Target, a DUF3775 domain-containing protein from a Candidatus Melainabacteria bacterium: MSVLKLTKTLDAEIVLEIIKLSDQSRNTERLMFQKLMTNQTQADAESPKRSLIDVLNSMSDEQVIELTALMWLGRGDYANETVKDAYLDALEVARKAFKREEVGYLVDKPLKAYLLKAMEFEADGAL

Starting binder, a nanobody (VHH) of 122 residues: QVQLQESGGGSVQPGGSLTLSCAASGYISGIRAMGWFRQAPGKENEGVAAIYIGDGSTTYADSVKGRFTISRDNAKDTVYLRMNSLKPEDTAIYYCASLSRTYDGYDYYVYWGQGTQVTVSS

Co-folded model of the target and the binder:
């Protein structure tokens, strides 16, 4: 069972769902442009049951702030002696800069890579 | 809104080279993919090359593989199509296109440039 202790309002289940939806969104984008490239008109009718943007818009402000900080931690933007202190540095910046429009920023990021890396840092106890 | 401006078209002898550029402006953070398309007289518009913003992967039409290279300038919102070993069959109007997410994040739209002529003299 994956446990996420760094965050107070995000749990691992929500983060893993976001990773899945982000990956699906990128695949959909590739398929859409690939169909344009090959002049295919038949669209793939299968869409995610819940889009990434719907999930992000449903999250509380604190959940979005924590997700942003977690993503930045995984991206490597913050250095510190401990993973927890690096996360807390990212969290402080995310809170100060927070606007609800940041959901659009997150939607466009490679969330799978960064969030998986952040979870790896927490599990390893090392940056 | 995304605006796309092509440049670099012109006339060249068979076997020659040209590089096309496409500069994006406006809502560029929403761009998910960019690509080049071409339309020769009497033919359907066809995809030539694409680059996917998320992972930087590229795809090419079979007719241009090994001759054309799409690339992106990470510091600028510009994609390039380097065309080598040009053939008369490559003569066409070349269009830049982007797959772009709408401002609200719920939809996608394809934006097109106005085109640049490439002529390979026979």
């Amino acid at each position: 069972m994956s446990v996420l202790k760094l965050t107070k309002t995000l749990d691992a289940e929500i983060v893993l769902e976001i990773i899945k939806l982000s990956d699906q969104s990128r695949n959909t984008e590739r398929l859409m442009f690939q169909k344009l490239m090959t002049n295919q008109t038949q669209a793939d009718a299968e869409s995610p049951k819940r889009s990434l943007i719907d999930v992000l818009n449903s999250m509380s402000d604190e959940q979005v702030i924590e997700l942003t900080a977690l993503m930045w931690l995984g991206r490597g933007d913050y250095a510190n002696e401990t993973v927890k202190d690096a996360y807390l540095d990212a969290l402080e910046v995310a809170r100060k800069a927070f606007k609800r429009e940041e959901v659009g920023y997150l939607v466009d990021k490679p969330l799978k890579a960064y969030l998986l890396k952040a979870m790896e840092f927490e599990a390893d106890g090392a940056l | 809104q995304v605006q796309l401006q092509e440049s670099g078209g012109g006339s060249v002898q068979p076997g020659g080279s040209l590089t096309l550029s496409c500069a994006a402006s406006g809502y560029i953070s929403g761009i998910r993919a960019m690509g080049w398309f071409r339309q020769a007289p009497g033919k359907e518009n066809e995809g030539v090359a694409a680059i996917y913003i998320g992972d930087g992967s590229t795809t090419y039409a079979d007719s241009v593989k090994g001759r054309f290279t799409i690339s992106r300038d990470n510091a600028k919102d510009t994609v390039y199509l380097r065309m080598n070993s040009l053939k008369p069959e490559d003569t066409a109007i070349y269009y830049c296109a982007s797959l772009s997410r709408t401002y609200d994040g719920y939809d996608y739209y394809v934006y097109w440039g106005q085109g640049t002529q490439v002529t390979v003299s026979s």

The site centred on a helix that presented charged Glu29 and Arg30 alongside hydrophobic Met32, Phe33, Leu36 and Met37. The binder met it with all three CDRs and part of its framework, while CDR3 also reached the target's Ile53, Asp54, Asn57 and Asp108. Residues are numbered sequentially along each chain, without an antibody scheme. All structures and binding effects here were computed, and none was measured.

## Step 1: R32K, Y52P and S57K

The binder bearing these swaps was predicted to engage the target less tightly than the starting design, the first running best. Its Arg32 in CDR1 had formed a salt bridge with the target's Glu29. In CDR2, Tyr52 had rested against Arg30 and Phe33, while Ser57 only grazed Arg30. The variant could not be placed reliably, and no single swap could be blamed.

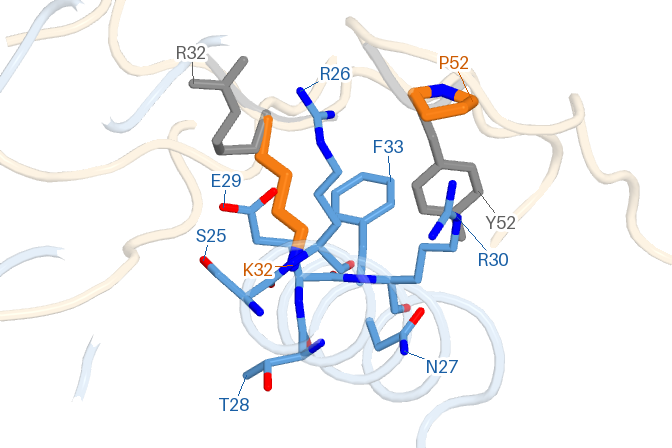
Y52P and R32K laid onto the earlier pose near the target's Glu29, Arg30 and Phe33, with old side chains gray, new ones orange and target residues blue. Throughout, dashed lines are the polar contacts of just the one model drawn; the text counts only contacts that most of the models share.

## Step 2: R32L

R32L came out as a looser predicted binder than the running best, with no dependable pose. Leucine can pack but cannot pair with a carboxylate, so losing the salt bridge to the target's Glu29 was a plausible cause.

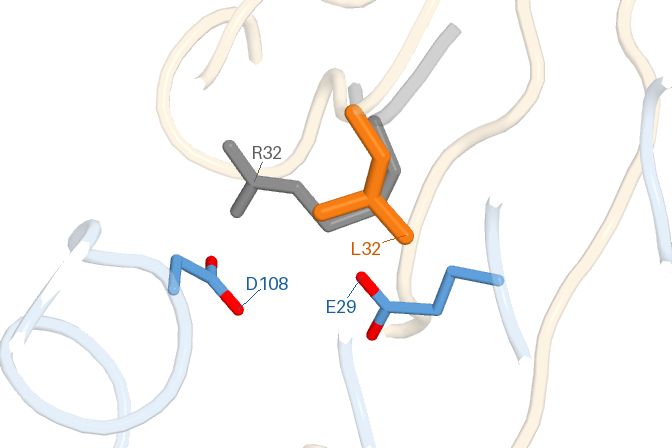
R32L beside the target's Glu29 and Asp108.

## Step 3: R32K, D55E and A97F

Within the binder, these changes together decreased predicted affinity and left its placement uncertain. The first two kept their charges but altered the geometry available for salt bridges to the target's Glu29 and Arg30, respectively. The third added bulk where Ala97 of CDR3 had just brushed the target's Phe33. Any of them might have been responsible.

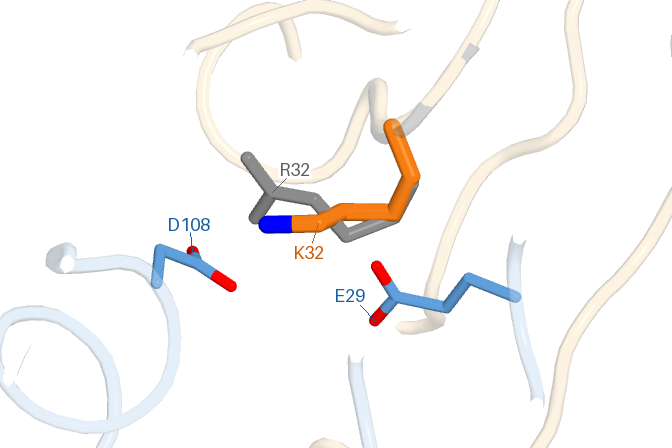
R32K laid onto the earlier pose near the target's Glu29 and Asp108.

## Step 4: L99W

Predicted affinity for the L99W variant went up, and it became the running best. Leu99 in CDR3 had lain against the target's Glu29, Met32 and Phe33. Tryptophan kept these partners and added Leu36, suggesting that its broad ring covered the hydrophobic face more fully. The surroundings also shifted: the binder's Tyr52 gained a hydrogen bond to Glu29 and Thr59 met Met37, while framework Phe37 lost its packing on this helix.

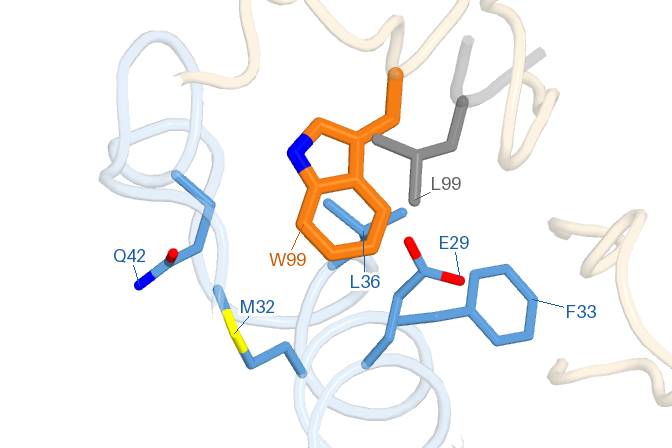
L99W among the target's Glu29, Met32, Phe33 and Leu36.

## Step 5: Y108K

The binder bearing Y108K was predicted to engage the target far less tightly than the running best. Tyr108 in CDR3 had hydrogen-bonded to the target's Glu29, packed against Glu29, Ser47 and Pro48, and paired backbones with Ala45. No reliable pose emerged with lysine, whose slender, flexible chain perhaps replaced those contacts poorly.

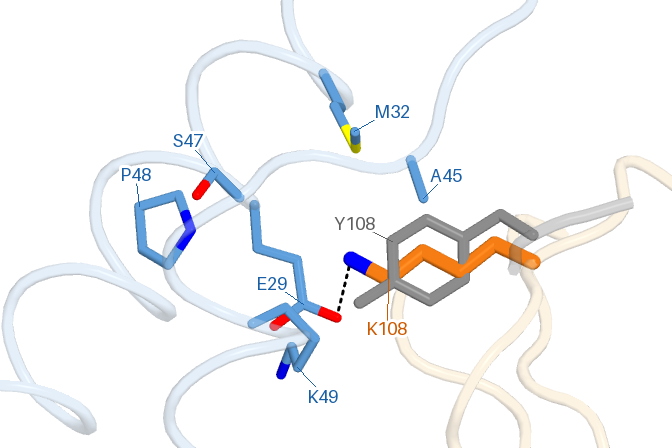
Y108K near the target's Glu29, Ala45, Ser47 and Pro48.

## Step 6: A50K

A50K gave a much looser predicted binder than the running best, without a trustworthy pose. Ala50 in CDR2 had sat directly against the target's Phe33. A long, charged side chain probably found neither room nor a polar partner there.

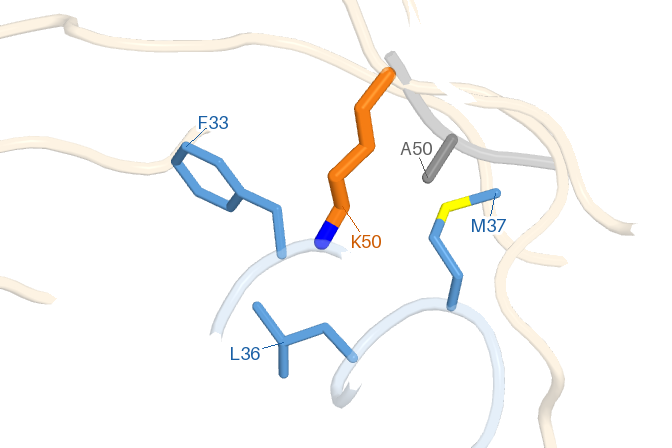
A50K facing the target's Phe33, Leu36 and Met37.

## Step 7: Y108T

The Y108T change sharply decreased the binder's predicted affinity, and no convincing complex formed in the model. Threonine kept a hydroxyl, but was presumably too short to span the target's Glu29 and the loop around Ser47 as tyrosine had.

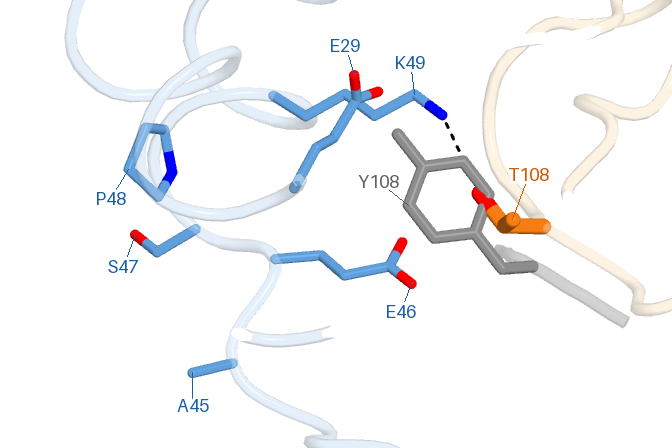
Y108T near the target's Glu29, Ala45, Ser47 and Pro48.

## Step 8: A50R, Y52N and Y106F

Predicted affinity for this variant went down steeply, and its pose was unresolved. A50R again placed a large cation by the target's Phe33, and Y52N removed the ring lying on Glu29, Arg30 and Phe33. In CDR3, Y106F deleted the hydroxyl of a tyrosine that had hydrogen-bonded to the target's Asp54 and Asn57. Their separate costs remained unknown.

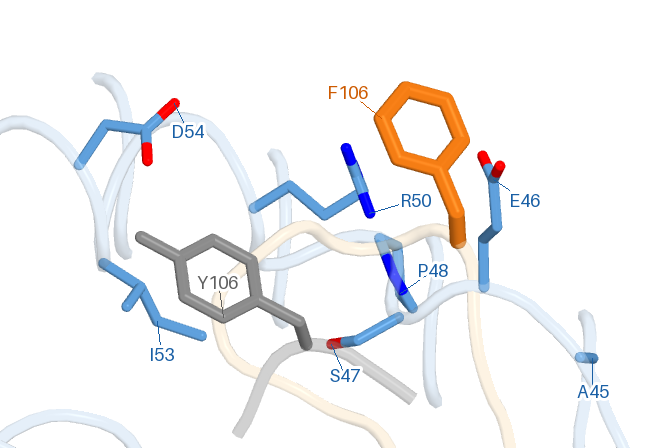
Y106F laid onto the earlier pose near the target's Ser47, Arg50, Ile53 and Asp54.

## Step 9: G54F

The binder bearing G54F was predicted to engage the target more tightly than the running best, and replaced it. Gly54 in CDR2 had scarcely reached the target's Arg26, whereas phenylalanine packed against both Arg26 and Pro110. Aromatic rings sit well on arginine and proline, so the gain probably came from covering unused surface.

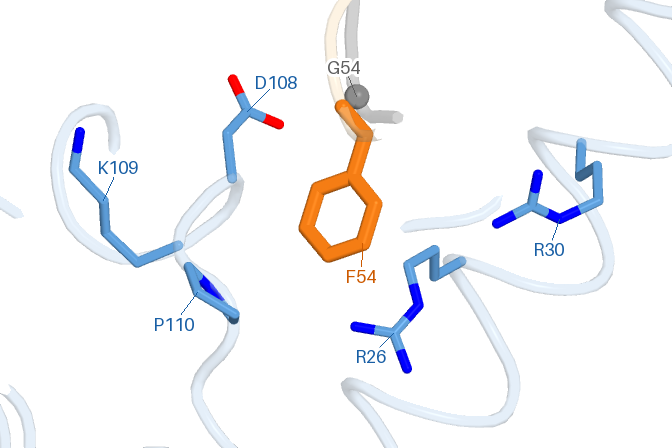
G54F beside the target's Arg26 and Pro110.

## Step 10: T59I, Y103R and Y109H

This variant emerged as a tighter predicted binder than the running best, and all three swaps were carried forward. In CDR2, Ile59 kept threonine's contacts with the target's Phe33 and Met37 and added Gln34, a reasonable fit for a nonpolar side chain. In CDR3, position 103 went from grazing the target's Glu101 to having no stable partner, and position 109 stayed in light contact with Asp44. Ile59 offered the most visible explanation, but was never tested alone.

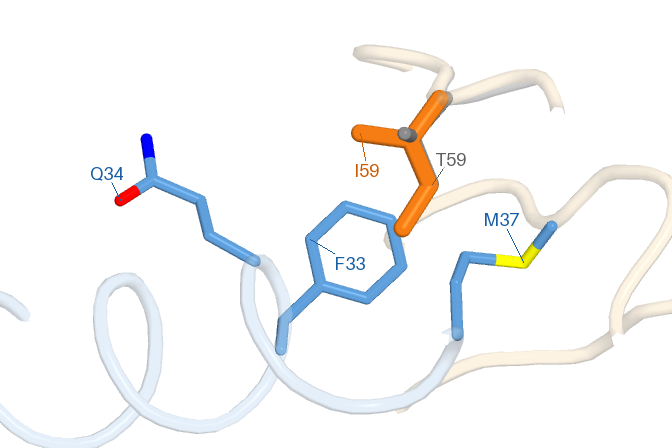
T59I against the target's Phe33, Gln34 and Met37.

## Step 11: Y52F

Within the binder, the Y52F change greatly decreased predicted affinity. The ring still lay against the target's Glu29, Arg30 and Phe33, but the hydrogen bond to Glu29 vanished with the hydroxyl. The binder's Trp99 also lost the packing and hydrogen bond it had by then made with the target's Ala43, although Arg101 gained packing on Asp108. The hydroxyl appeared to matter, perhaps by steadying the wider interface.

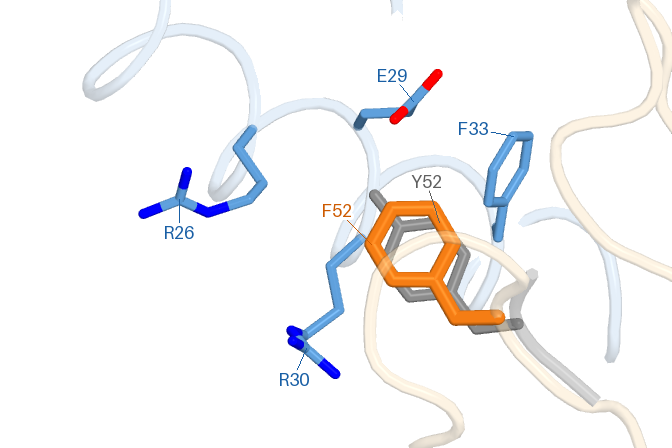
Y52F beside the target's Glu29, Arg30 and Phe33.

## Step 12: Y106D

Predicted affinity for the Y106D variant fell a long way. Tyr106 had packed on the target's Arg50 and Ile53, hydrogen-bonded to Asp54 and Asn57, and paired backbones with Ser47. Aspartate held no lasting contact, probably because it was too short and shared the charge of Asp54. The binder's Phe37 and Trp99 also lost contact with the target's Gln40 and Ala43, respectively.

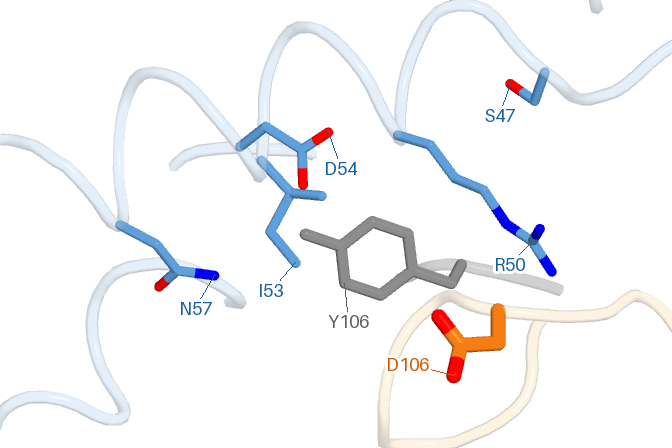
Y106D near the target's Arg50, Ile53, Asp54 and Asn57.

## Step 13: R32P

The binder bearing R32P was predicted to engage the target less tightly than the running best. Arg32 by now formed salt bridges with the target's Glu29 and Asp108, despite lying near positive Arg26 and Lys49. Proline kept only the packing on Glu29, and some binder contacts with the loop around the target's Ala43 disappeared. As with leucine, the missing charge pairing was a likely cause.

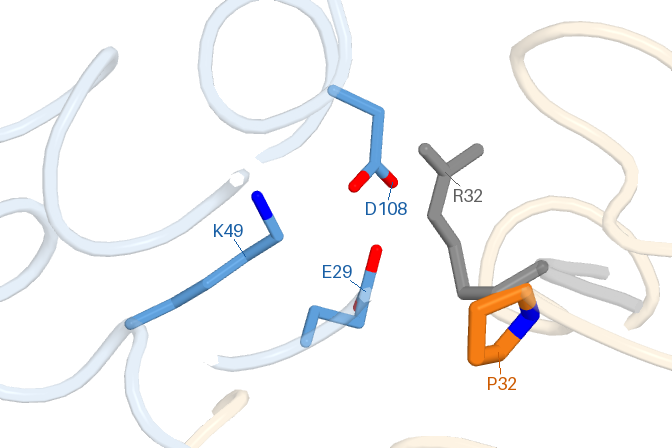
R32P near the target's Glu29, Lys49 and Asp108.

## Step 14: G105K

G105K yielded a looser predicted binder than the running best. The backbone of Gly105 in CDR3 had hydrogen-bonded to the target's Ser47, whereas lysine made no persistent contact. Glycine may have allowed a loop shape that lysine could not readily adopt.

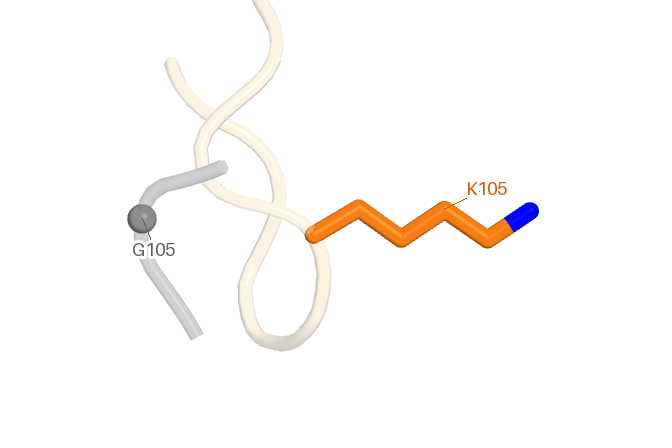
G105K, with the old binder laid onto the new pose and no target residue close enough to be drawn.

## Step 15: Y108R

The Y108R change increased the binder's predicted affinity, making it the running best. Arginine gave up tyrosine's contacts with the target's Glu29, Ser47 and Pro48, but kept the backbone pairing with Ala45, packed on Met32 and hydrogen-bonded to the backbone of Ala43. The binder's Tyr106 gained contacts with Arg50 and Asp54, and Asp107 formed a salt bridge with Arg50, while Trp99 released Ala43 and Phe37 released Gln40. Since lysine had fared so poorly, charge alone was an unlikely explanation. Arginine's reach and flat, hydrogen-bonding guanidinium group may have supported the new arrangement.

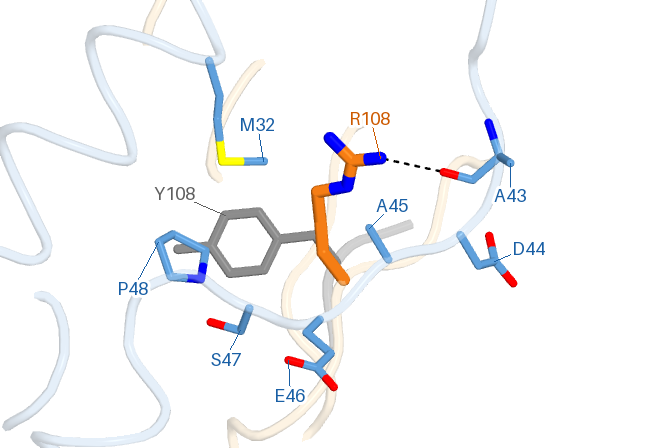
Y108R beside the target's Met32, Ala43 and Ala45.

## The resulting design

The overall best carried G54F, T59I, L99W, Y103R, Y108R and Y109H. It was predicted to bind far more tightly than the start, with a confidently modelled interface.

Final sequence: QVQLQESGGGSVQPGGSLTLSCAASGYISGIRAMGWFRQAPGKENEGVAAIYIFDGSTIYADSVKGRFTISRDNAKDTVYLRMNSLKPEDTAIYYCASWSRTRDGYDRHVYWGQGTQVTVSS

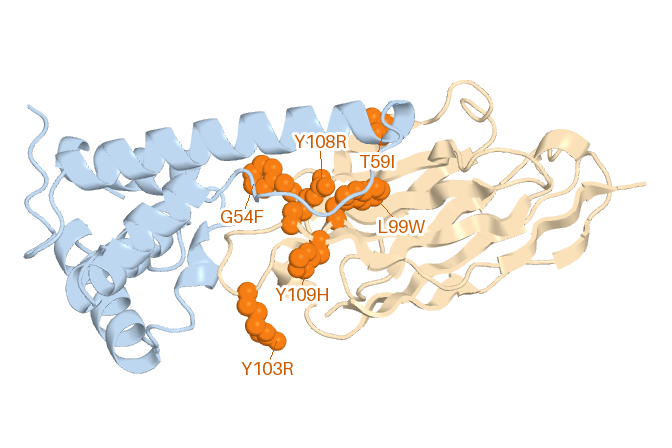
The final complex, with the target pale blue, the binder pale orange and side chains that differ from the start as orange spheres.

## What the target wants

The predictions favored nonpolar cover for the target's helix: small Ala50 against Phe33, large Trp99 on Leu36 and, less certainly, Ile59 by Met37. At the edge of the site, they favored aromatic Phe54 on the target's Arg26 and Pro110.

The preferred polar contacts were specific. The binder's Arg32 paired with Glu29 and Asp108, and Tyr52 supplied both a ring for Phe33 and a hydroxyl for Glu29. Asp55 and Arg101 retained salt bridges to the target's Arg30 and Asp108, though neither was tested alone. In CDR3, the predictions favored glycine at 105, tyrosine at 106 to reach the target's Asp54 and Asn57, and arginine ahead of tyrosine at 108.

They disfavored uncharged replacements at binder position 32, a long cation at 50, loss of the hydroxyl at 52, lysine at 105, aspartate at 106, and lysine or threonine at 108.